# Nanobody replacements against ribosomal protein bS6

The target is small ribosomal subunit protein bS6 from Chloroflexota.

Target sequence: MRSYELVFILQPELDDTAVEGLVEKVKGWITEAGGTVSKIDRWGKRRLAYPINKRREGQYILFDMNMPPAFSNELERNLRFQEQVMRFLIVNRD

Starting nanobody, numbered sequentially along its chain: EVQLLESGGGEVQPGGSLRLSCAASGFTLSSYYVSWYRQAPGKQREWVSIIIPDGDTNYAESVKGRFTISRDNAKNTLYLQMSSLRAEDTAVYYCARPHGNSPFANIPRYIQYWGQGTLVTVKP

The two are predicted to dock like this:
């Protein structure tokens, strides 16, 4: 297990129910891999550094988490398949 | 080893112009989301501008129309052309590269490499 931070940007059009559903889905992937999510920080809707698919804002979610390093590639793959996830970054905090 | 080395800072009169340079080594500059930041005395580092791999650029509202980010791929060097300078622009200016070649280069916690900074002073 190693400590990671995940930041991901959701489409600005998602309502609170859709955001929570996606947050729980992503958390579920991590816990099914034997990891834990110790903190979820919702920064809310913020301006992007540059437009993504003509959107100028996104909804930012931050996870503090632990997971097996071997799972990181699969987590990235799963995030890439989520239409509602515009961008993400996983940072090793160990 | 990734290194970023800023230069070109100095003193300038209000309304003046200055060009900052950031020599990058250890990575191909044109492949990364790279930013300029600045830090005025007693303030936190503030994002100024970004250039992304396709060459698109964006700016903080406080500098739009006055500052231009660019790069020279042959020299692996990032530039910030500053014009119509004001006292509020006085700061140490930093170039920055994010973790994992990510679009989060406008958020300081996701910056992996910082330059040492170059001081710009706009005289009152």

None of these binders has been made or tested, so every structure and binding effect here is a prediction.

## CDR3 and the target's strands

When G100E is introduced into the starting design, predicted binding weakens. Binder Gly100 only grazes target Leu89, and the glutamate does no more. Nearby, binder His99 loses its contact with target Val91, while binder Asn106 gains a hydrogen bond to the backbone of target Arg47. Binder Lys64 also approaches the like charge of target Arg56. The larger side chain may disturb the loop without adding a useful contact of its own.

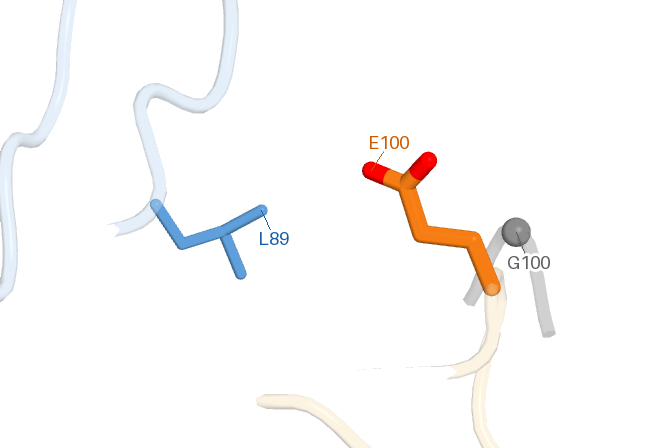
G100E beside target Leu89, with the old binder laid onto the new pose, the old residue gray, the new one orange and the target blue. Each close-up shows one of several predicted models, with close polar atoms joined by dashes; some don't hold up in repeat predictions, and the text doesn't count them.

Against the starting design, Y110N likely loses on binding by a wide margin. Binder Tyr110 hydrogen-bonds to target Glu5 and lies against that residue, Val7, Trp43 and Leu89. The mutant has no reliable pose, but asparagine is probably too short and polar to cover this largely hydrophobic patch.

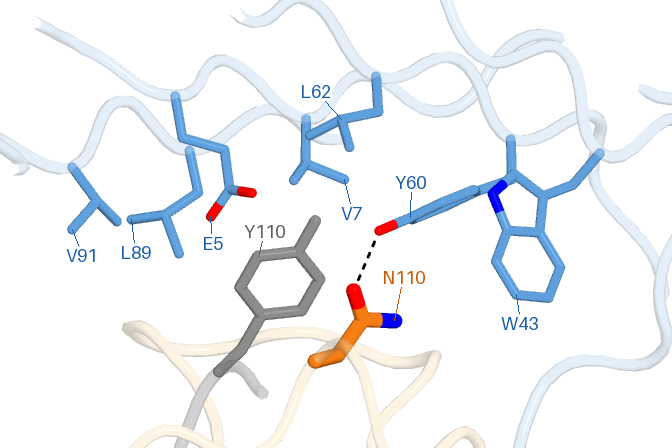
Y110N among target Glu5, Val7, Trp43 and Leu89.

The P98A mutant looks like neither a better nor a worse binder than the start in the prediction. Neither proline nor alanine keeps a contact with the target, and the replacement is set aside.

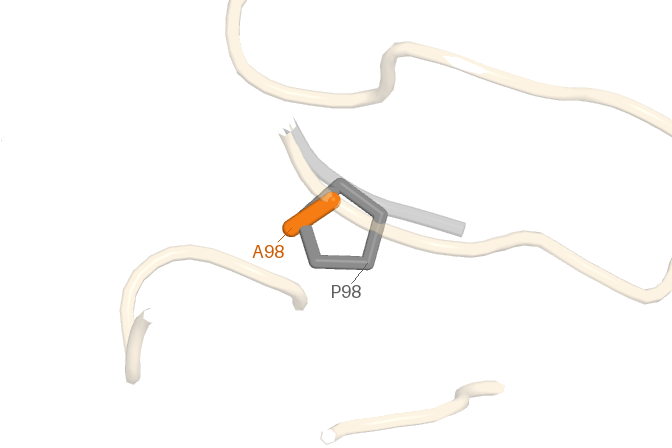
P98A, with no target residue near enough to draw.

R109I is predicted to make the binder far looser. Binder Arg109 forms a salt bridge with target Glu5 and rests on target Trp43, although it also sits near the positive target Arg93. The mutant cannot be placed with confidence. Isoleucine has no charge to offer Glu5, which suggests that the salt bridge is worth more than any relief from repulsion.

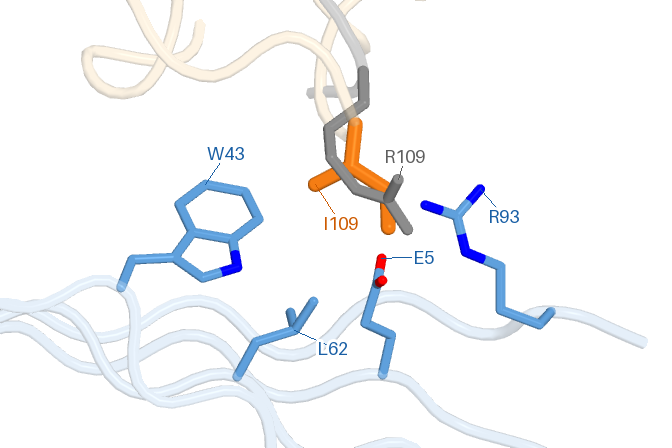
R109I near target Glu5, Trp43, Leu62 and Arg93.

With N106D, modelled binding is essentially unchanged. Both side chains touch target Ala49, and the salt bridge from binder Glu61 to target Arg47 disappears at no evident net cost. The starting sequence remains the best design so far.

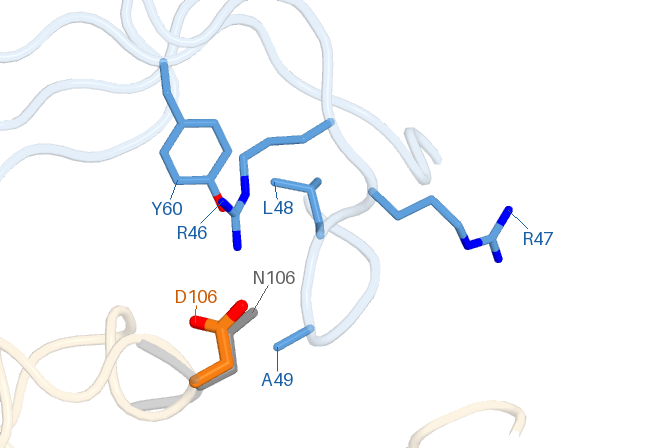
N106D beside target Arg47, Leu48, Ala49 and Tyr60.

## The CDRs around target Ala49 and Tyr50

Together, Y33H, I52K, P53T and H99K are predicted to beat the starting design on binding. In CDR1, His33 stays against target Tyr50 but gives up the hydrogen bond that tyrosine makes. In CDR2, Lys52 keeps the isoleucine's contact with the same ring, and position 53 still has no steady partner. In CDR3, Lys99 takes over the contact with target Val91.

Elsewhere, binder Trp47 now meets target Ala49 and binder Ile50 meets target Tyr50, though binder Lys64 nears target Arg56. Closer packing around this target loop may explain the gain, but no single replacement can be credited. All four are carried forward.

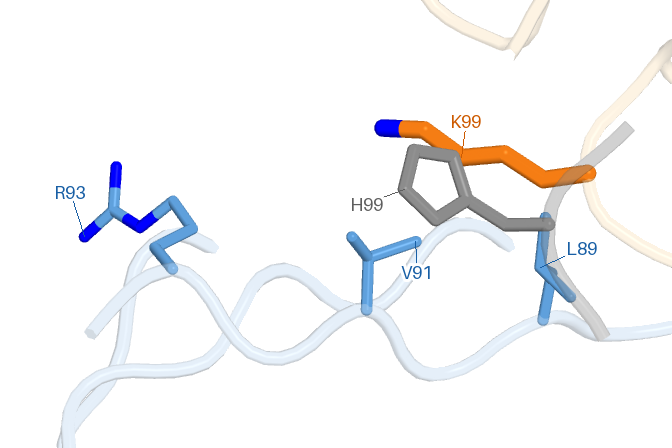
H99K near target Leu89, Val91 and Arg93.

The N106R mutant is modelled as a worse binder than the best design so far. Here binder Asn106 hydrogen-bonds to the backbone of target Arg47 and touches target Ala49. Arginine touches both residues, but loses the hydrogen bond and puts a positive charge beside Arg47. That repulsion plausibly outweighs new backbone hydrogen bonds from binder Asn101 and Pro103 to target Tyr50 and Ala49, and it fits the earlier tolerance of aspartate.

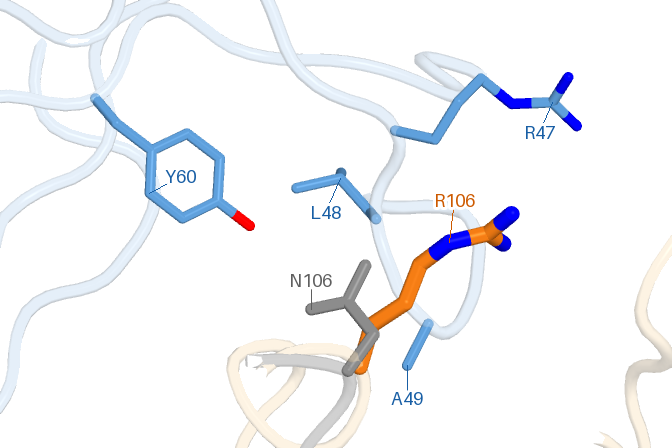
N106R beside target Arg47, Leu48, Ala49 and Tyr60.

## The CDR3 tip and its neighbours

The combination of N58W, S102P, P103E and F104W is expected to make a far looser binder. In CDR2, Trp58 lies on target Tyr50 and Pro51 but lacks the asparagine's hydrogen bond to the backbone of target Ala49. Binder Pro102 rests on target Tyr50, which serine only brushes. Binder Glu103 gives up the proline's contact with target Ile52, while adding a hydrogen bond to target Tyr50 and a salt bridge with target Arg87. Binder Trp104 keeps the phenylalanine's partners.

Meanwhile, binder Ile50 and Lys52 both come away from target Tyr50. Attractive new contacts thus do not guarantee a better design, and this mutant cannot show which replacement costs most.

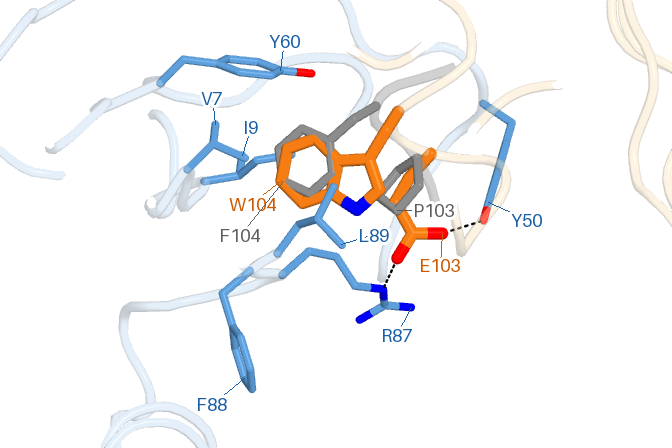
F104W and P103E among target Val7, Ile9, Tyr50, Tyr60 and Arg87.

When F104K enters the best design so far, predicted binding drops sharply. Binder Phe104 sits among target Val7, Ile9, Tyr60, Arg87, Phe88 and Leu89. No dependable pose emerges for the mutant, but lysine would presumably bury a charge in a mostly nonpolar site, next to an arginine.

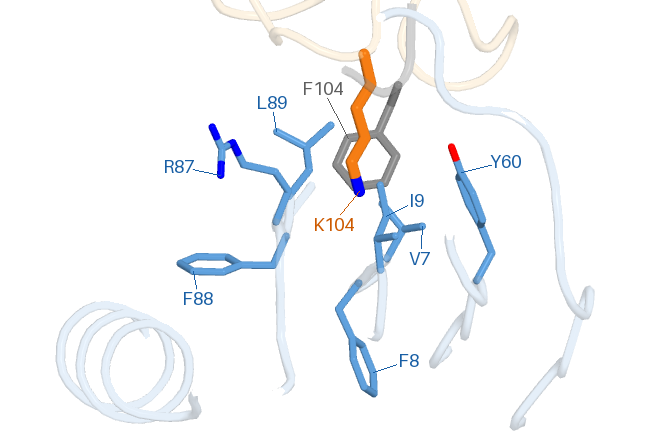
F104K laid onto the earlier pose, among target Val7, Ile9, Tyr60, Arg87, Phe88 and Leu89.

Against the best design so far, S102T likely ties on binding. Binder Ser102 only skims target Tyr50 and Leu89, and threonine skims Tyr50 alone. The extra methyl group seems to have little to do, and serine stays.

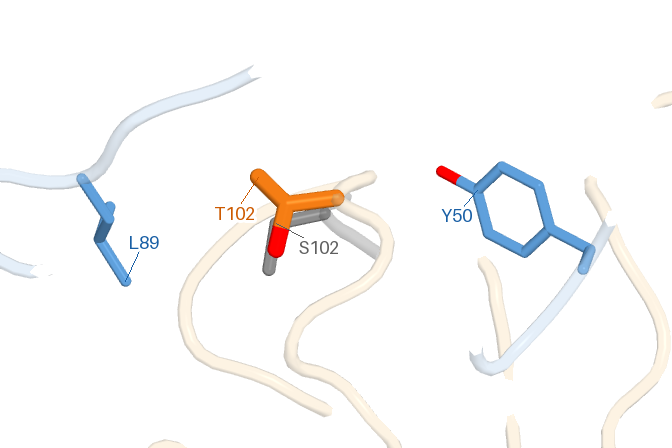
S102T near target Tyr50 and Leu89.

The mutant carrying N58D, P103I, N106D and Y110F looks like a far worse binder in the prediction. Before the change, binder Asn58 and Asn106 hydrogen-bond to the target backbone at Ala49 and Arg47, respectively. Binder Pro103 touches target Tyr50, Ile52 and Arg87, and binder Tyr110 hydrogen-bonds to target Glu5. The new pose is too uncertain to read. Aspartate lacks the amide donor and phenylalanine lacks the hydroxyl, so lost hydrogen bonds are a plausible cause, though N106D alone is neutral in the starting design.

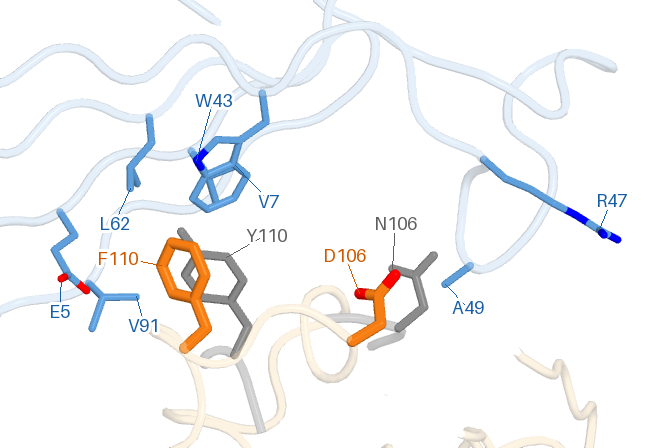
Y110F and N106D with target Glu5, Val7, Trp43, Arg47 and Ala49.

## The base of CDR3

P98A, applied to the best design so far, is predicted to make the binder tighter. Position 98 still has no steady target contact. However, binder Asn58 gains a hydrogen bond to the backbone of target Leu48, and binder Asn106 gains one to target Tyr60. Binder Ile50, Pro103 and Tyr110 lose contact with target Tyr50, Ile52 and Val91, respectively.

Removing the proline may let CDR3 settle differently. Since the same replacement ties in the starting design, its value appears to depend on the surrounding sequence. Ala98 is carried forward.

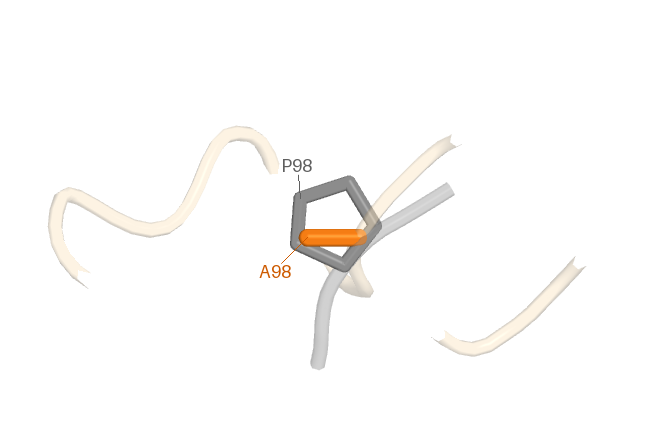
P98A, with no target residue within drawing distance.

When Y110V is introduced, computed binding is greatly weakened. The tyrosine hydrogen-bonds to target Glu5 and covers target Val7 and Leu89, whereas valine scarcely reaches Leu89. Binder Asn58 and Phe104 also lose contact with target Tyr50 and Tyr60, respectively. Hydrophobic character without reach seems insufficient here.

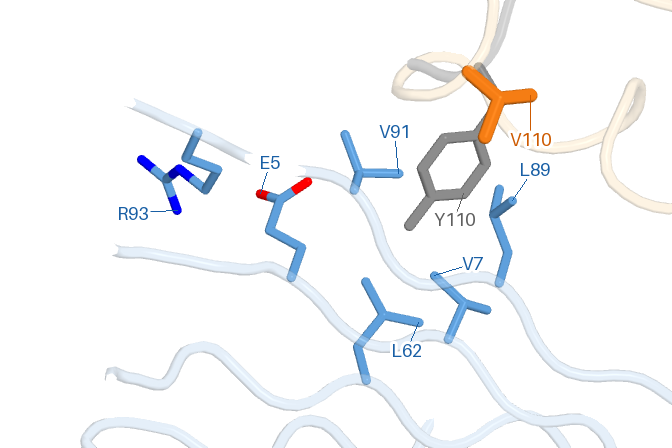
Y110V facing target Glu5, Val7, Leu89 and Val91.

Against the best design so far, Y110G likely loses heavily on binding. Glycine holds none of the tyrosine's contacts, and binder Asn58 and Phe104 suffer the same losses as with valine. Binder Ile107 picks up target Val7, and binder Arg109 settles against target Glu5 and Leu62, but these neighbours apparently cannot make up for the ring.

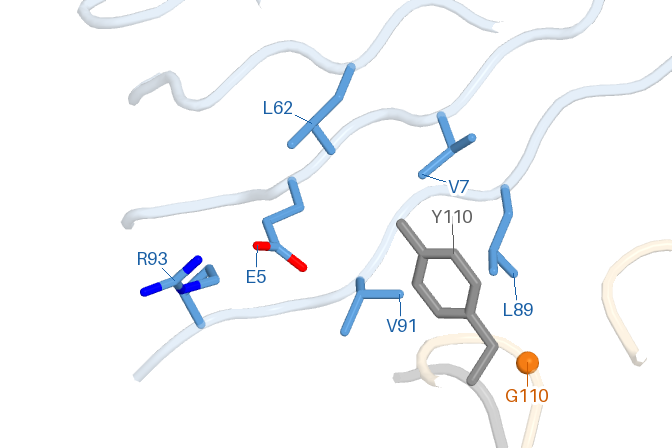
Y110G facing target Glu5, Val7, Leu62 and Leu89.

## CDR2 and the target loop

The K52L mutant is modelled as a better binder than the best design so far. Both side chains lie against target Tyr50, so the contacts alone do not explain the gain. Leucine may suit the aromatic ring better because it brings no charge that needs water around it. Leu52 is carried forward.

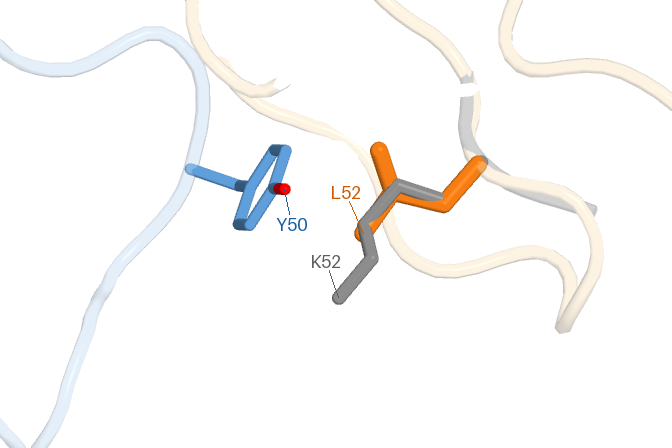
K52L against target Tyr50.

L52E is expected to make the binder much looser. It removes the leucine that rests on target Tyr50, and the mutant has no trustworthy pose. Isoleucine, leucine and the long stem of lysine can all offer the ring a hydrocarbon surface, while glutamate probably brings its carboxylate too close.

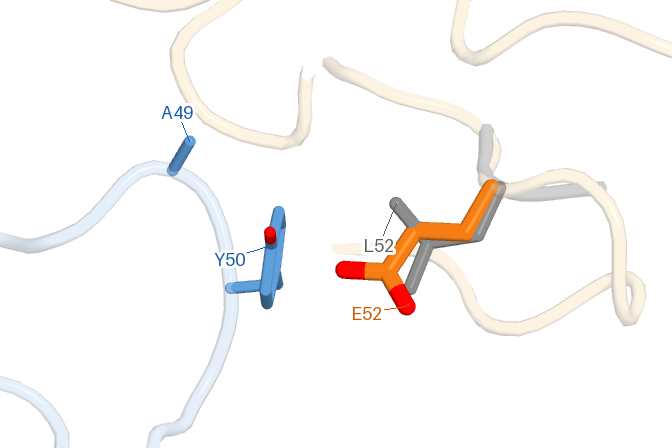
L52E laid onto the earlier pose, beside target Ala49 and Tyr50.

When N58W is introduced alone, predicted binding weakens. Binder Asn58 hydrogen-bonds to the backbone of target Leu48 and Ala49, and tryptophan trades those bonds for packing against target Tyr50 and Pro51. Binder Ile50 also leaves target Ala49, and binder Tyr59 loses its backbone hydrogen bond to target Arg47. New packing by binder Glu61, Pro103 and Tyr110 does not appear to compensate, suggesting that this stretch of exposed backbone prefers a small polar partner.

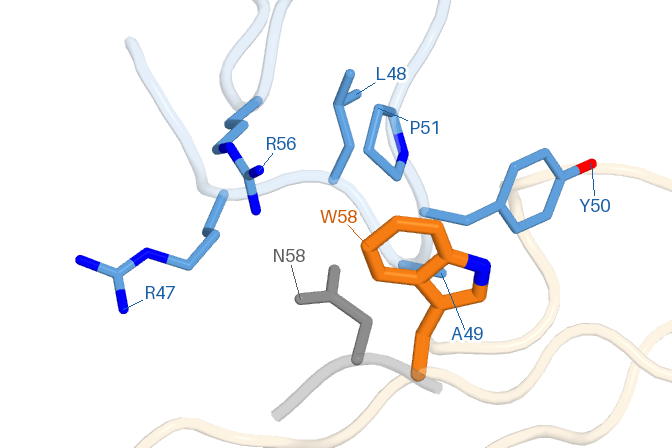
N58W along target Leu48, Ala49, Tyr50 and Pro51.

Together, L29I, L52I, S102T and P103A likely tie with the best design so far on binding. Binder position 29 in CDR1 has no steady target contact either way, and position 102 remains marginal. Binder Ile52 keeps the contact with target Tyr50, and binder Ala103 keeps those with target Tyr50 and Arg87. Binder Tyr110 gains target Val91, while binder Tyr59 loses its hydrogen bond to target Arg47. The replacements may each be mild or may offset one another, and none is kept.

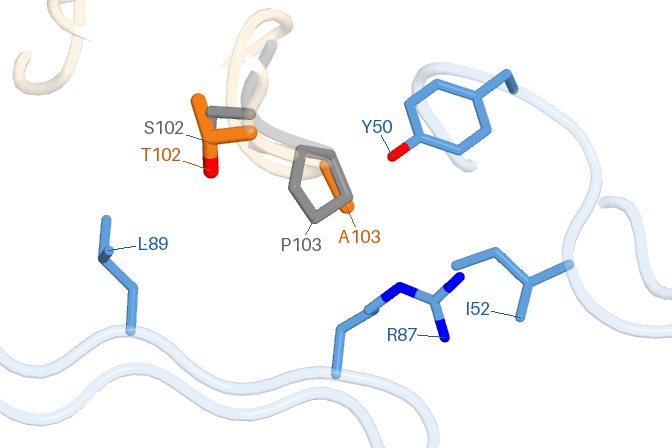
P103A and S102T near target Tyr50, Ile52, Arg87 and Leu89.

## The whole interface

The best design overall carries Y33H, I52L, P53T, P98A and H99K. It is predicted to bind far better than the start, and its interface is modelled with confidence.

Final sequence: EVQLLESGGGEVQPGGSLRLSCAASGFTLSSYHVSWYRQAPGKQREWVSIILTDGDTNYAESVKGRFTISRDNAKNTLYLQMSSLRAEDTAVYYCARAKGNSPFANIPRYIQYWGQGTLVTVKP

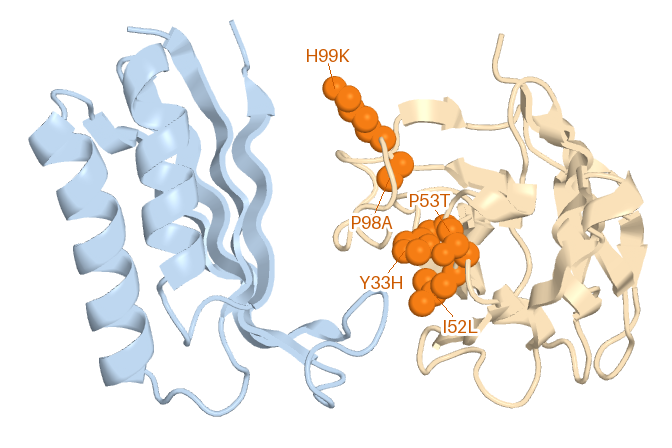
The final complex, with the target pale blue, the binder pale orange and the side chains that differ from the start as orange spheres.

On the target's strands, the predictions favor keeping three CDR3 anchors. Binder Phe104 supplies an aromatic ring for the patch around target Val7, Ile9 and Leu89. Binder Tyr110 combines broad packing with a hydrogen bond to target Glu5, and binder Arg109 offers that same glutamate a positive charge.

Along target Arg47 to Tyr50, they favor an aliphatic side chain such as leucine at binder position 52, and small hydrogen-bonding side chains such as asparagine at 58 and 106. Alanine at binder position 98 seems to help indirectly, once the accompanying CDR replacements are present, while position 102 accepts serine or threonine.

In the binder, the predictions argue against shrinking Tyr110, exchanging Arg109 for a hydrophobic residue, or placing lysine at 104, glutamate at 52 or 100, arginine at 106 or a bulky ring at 58.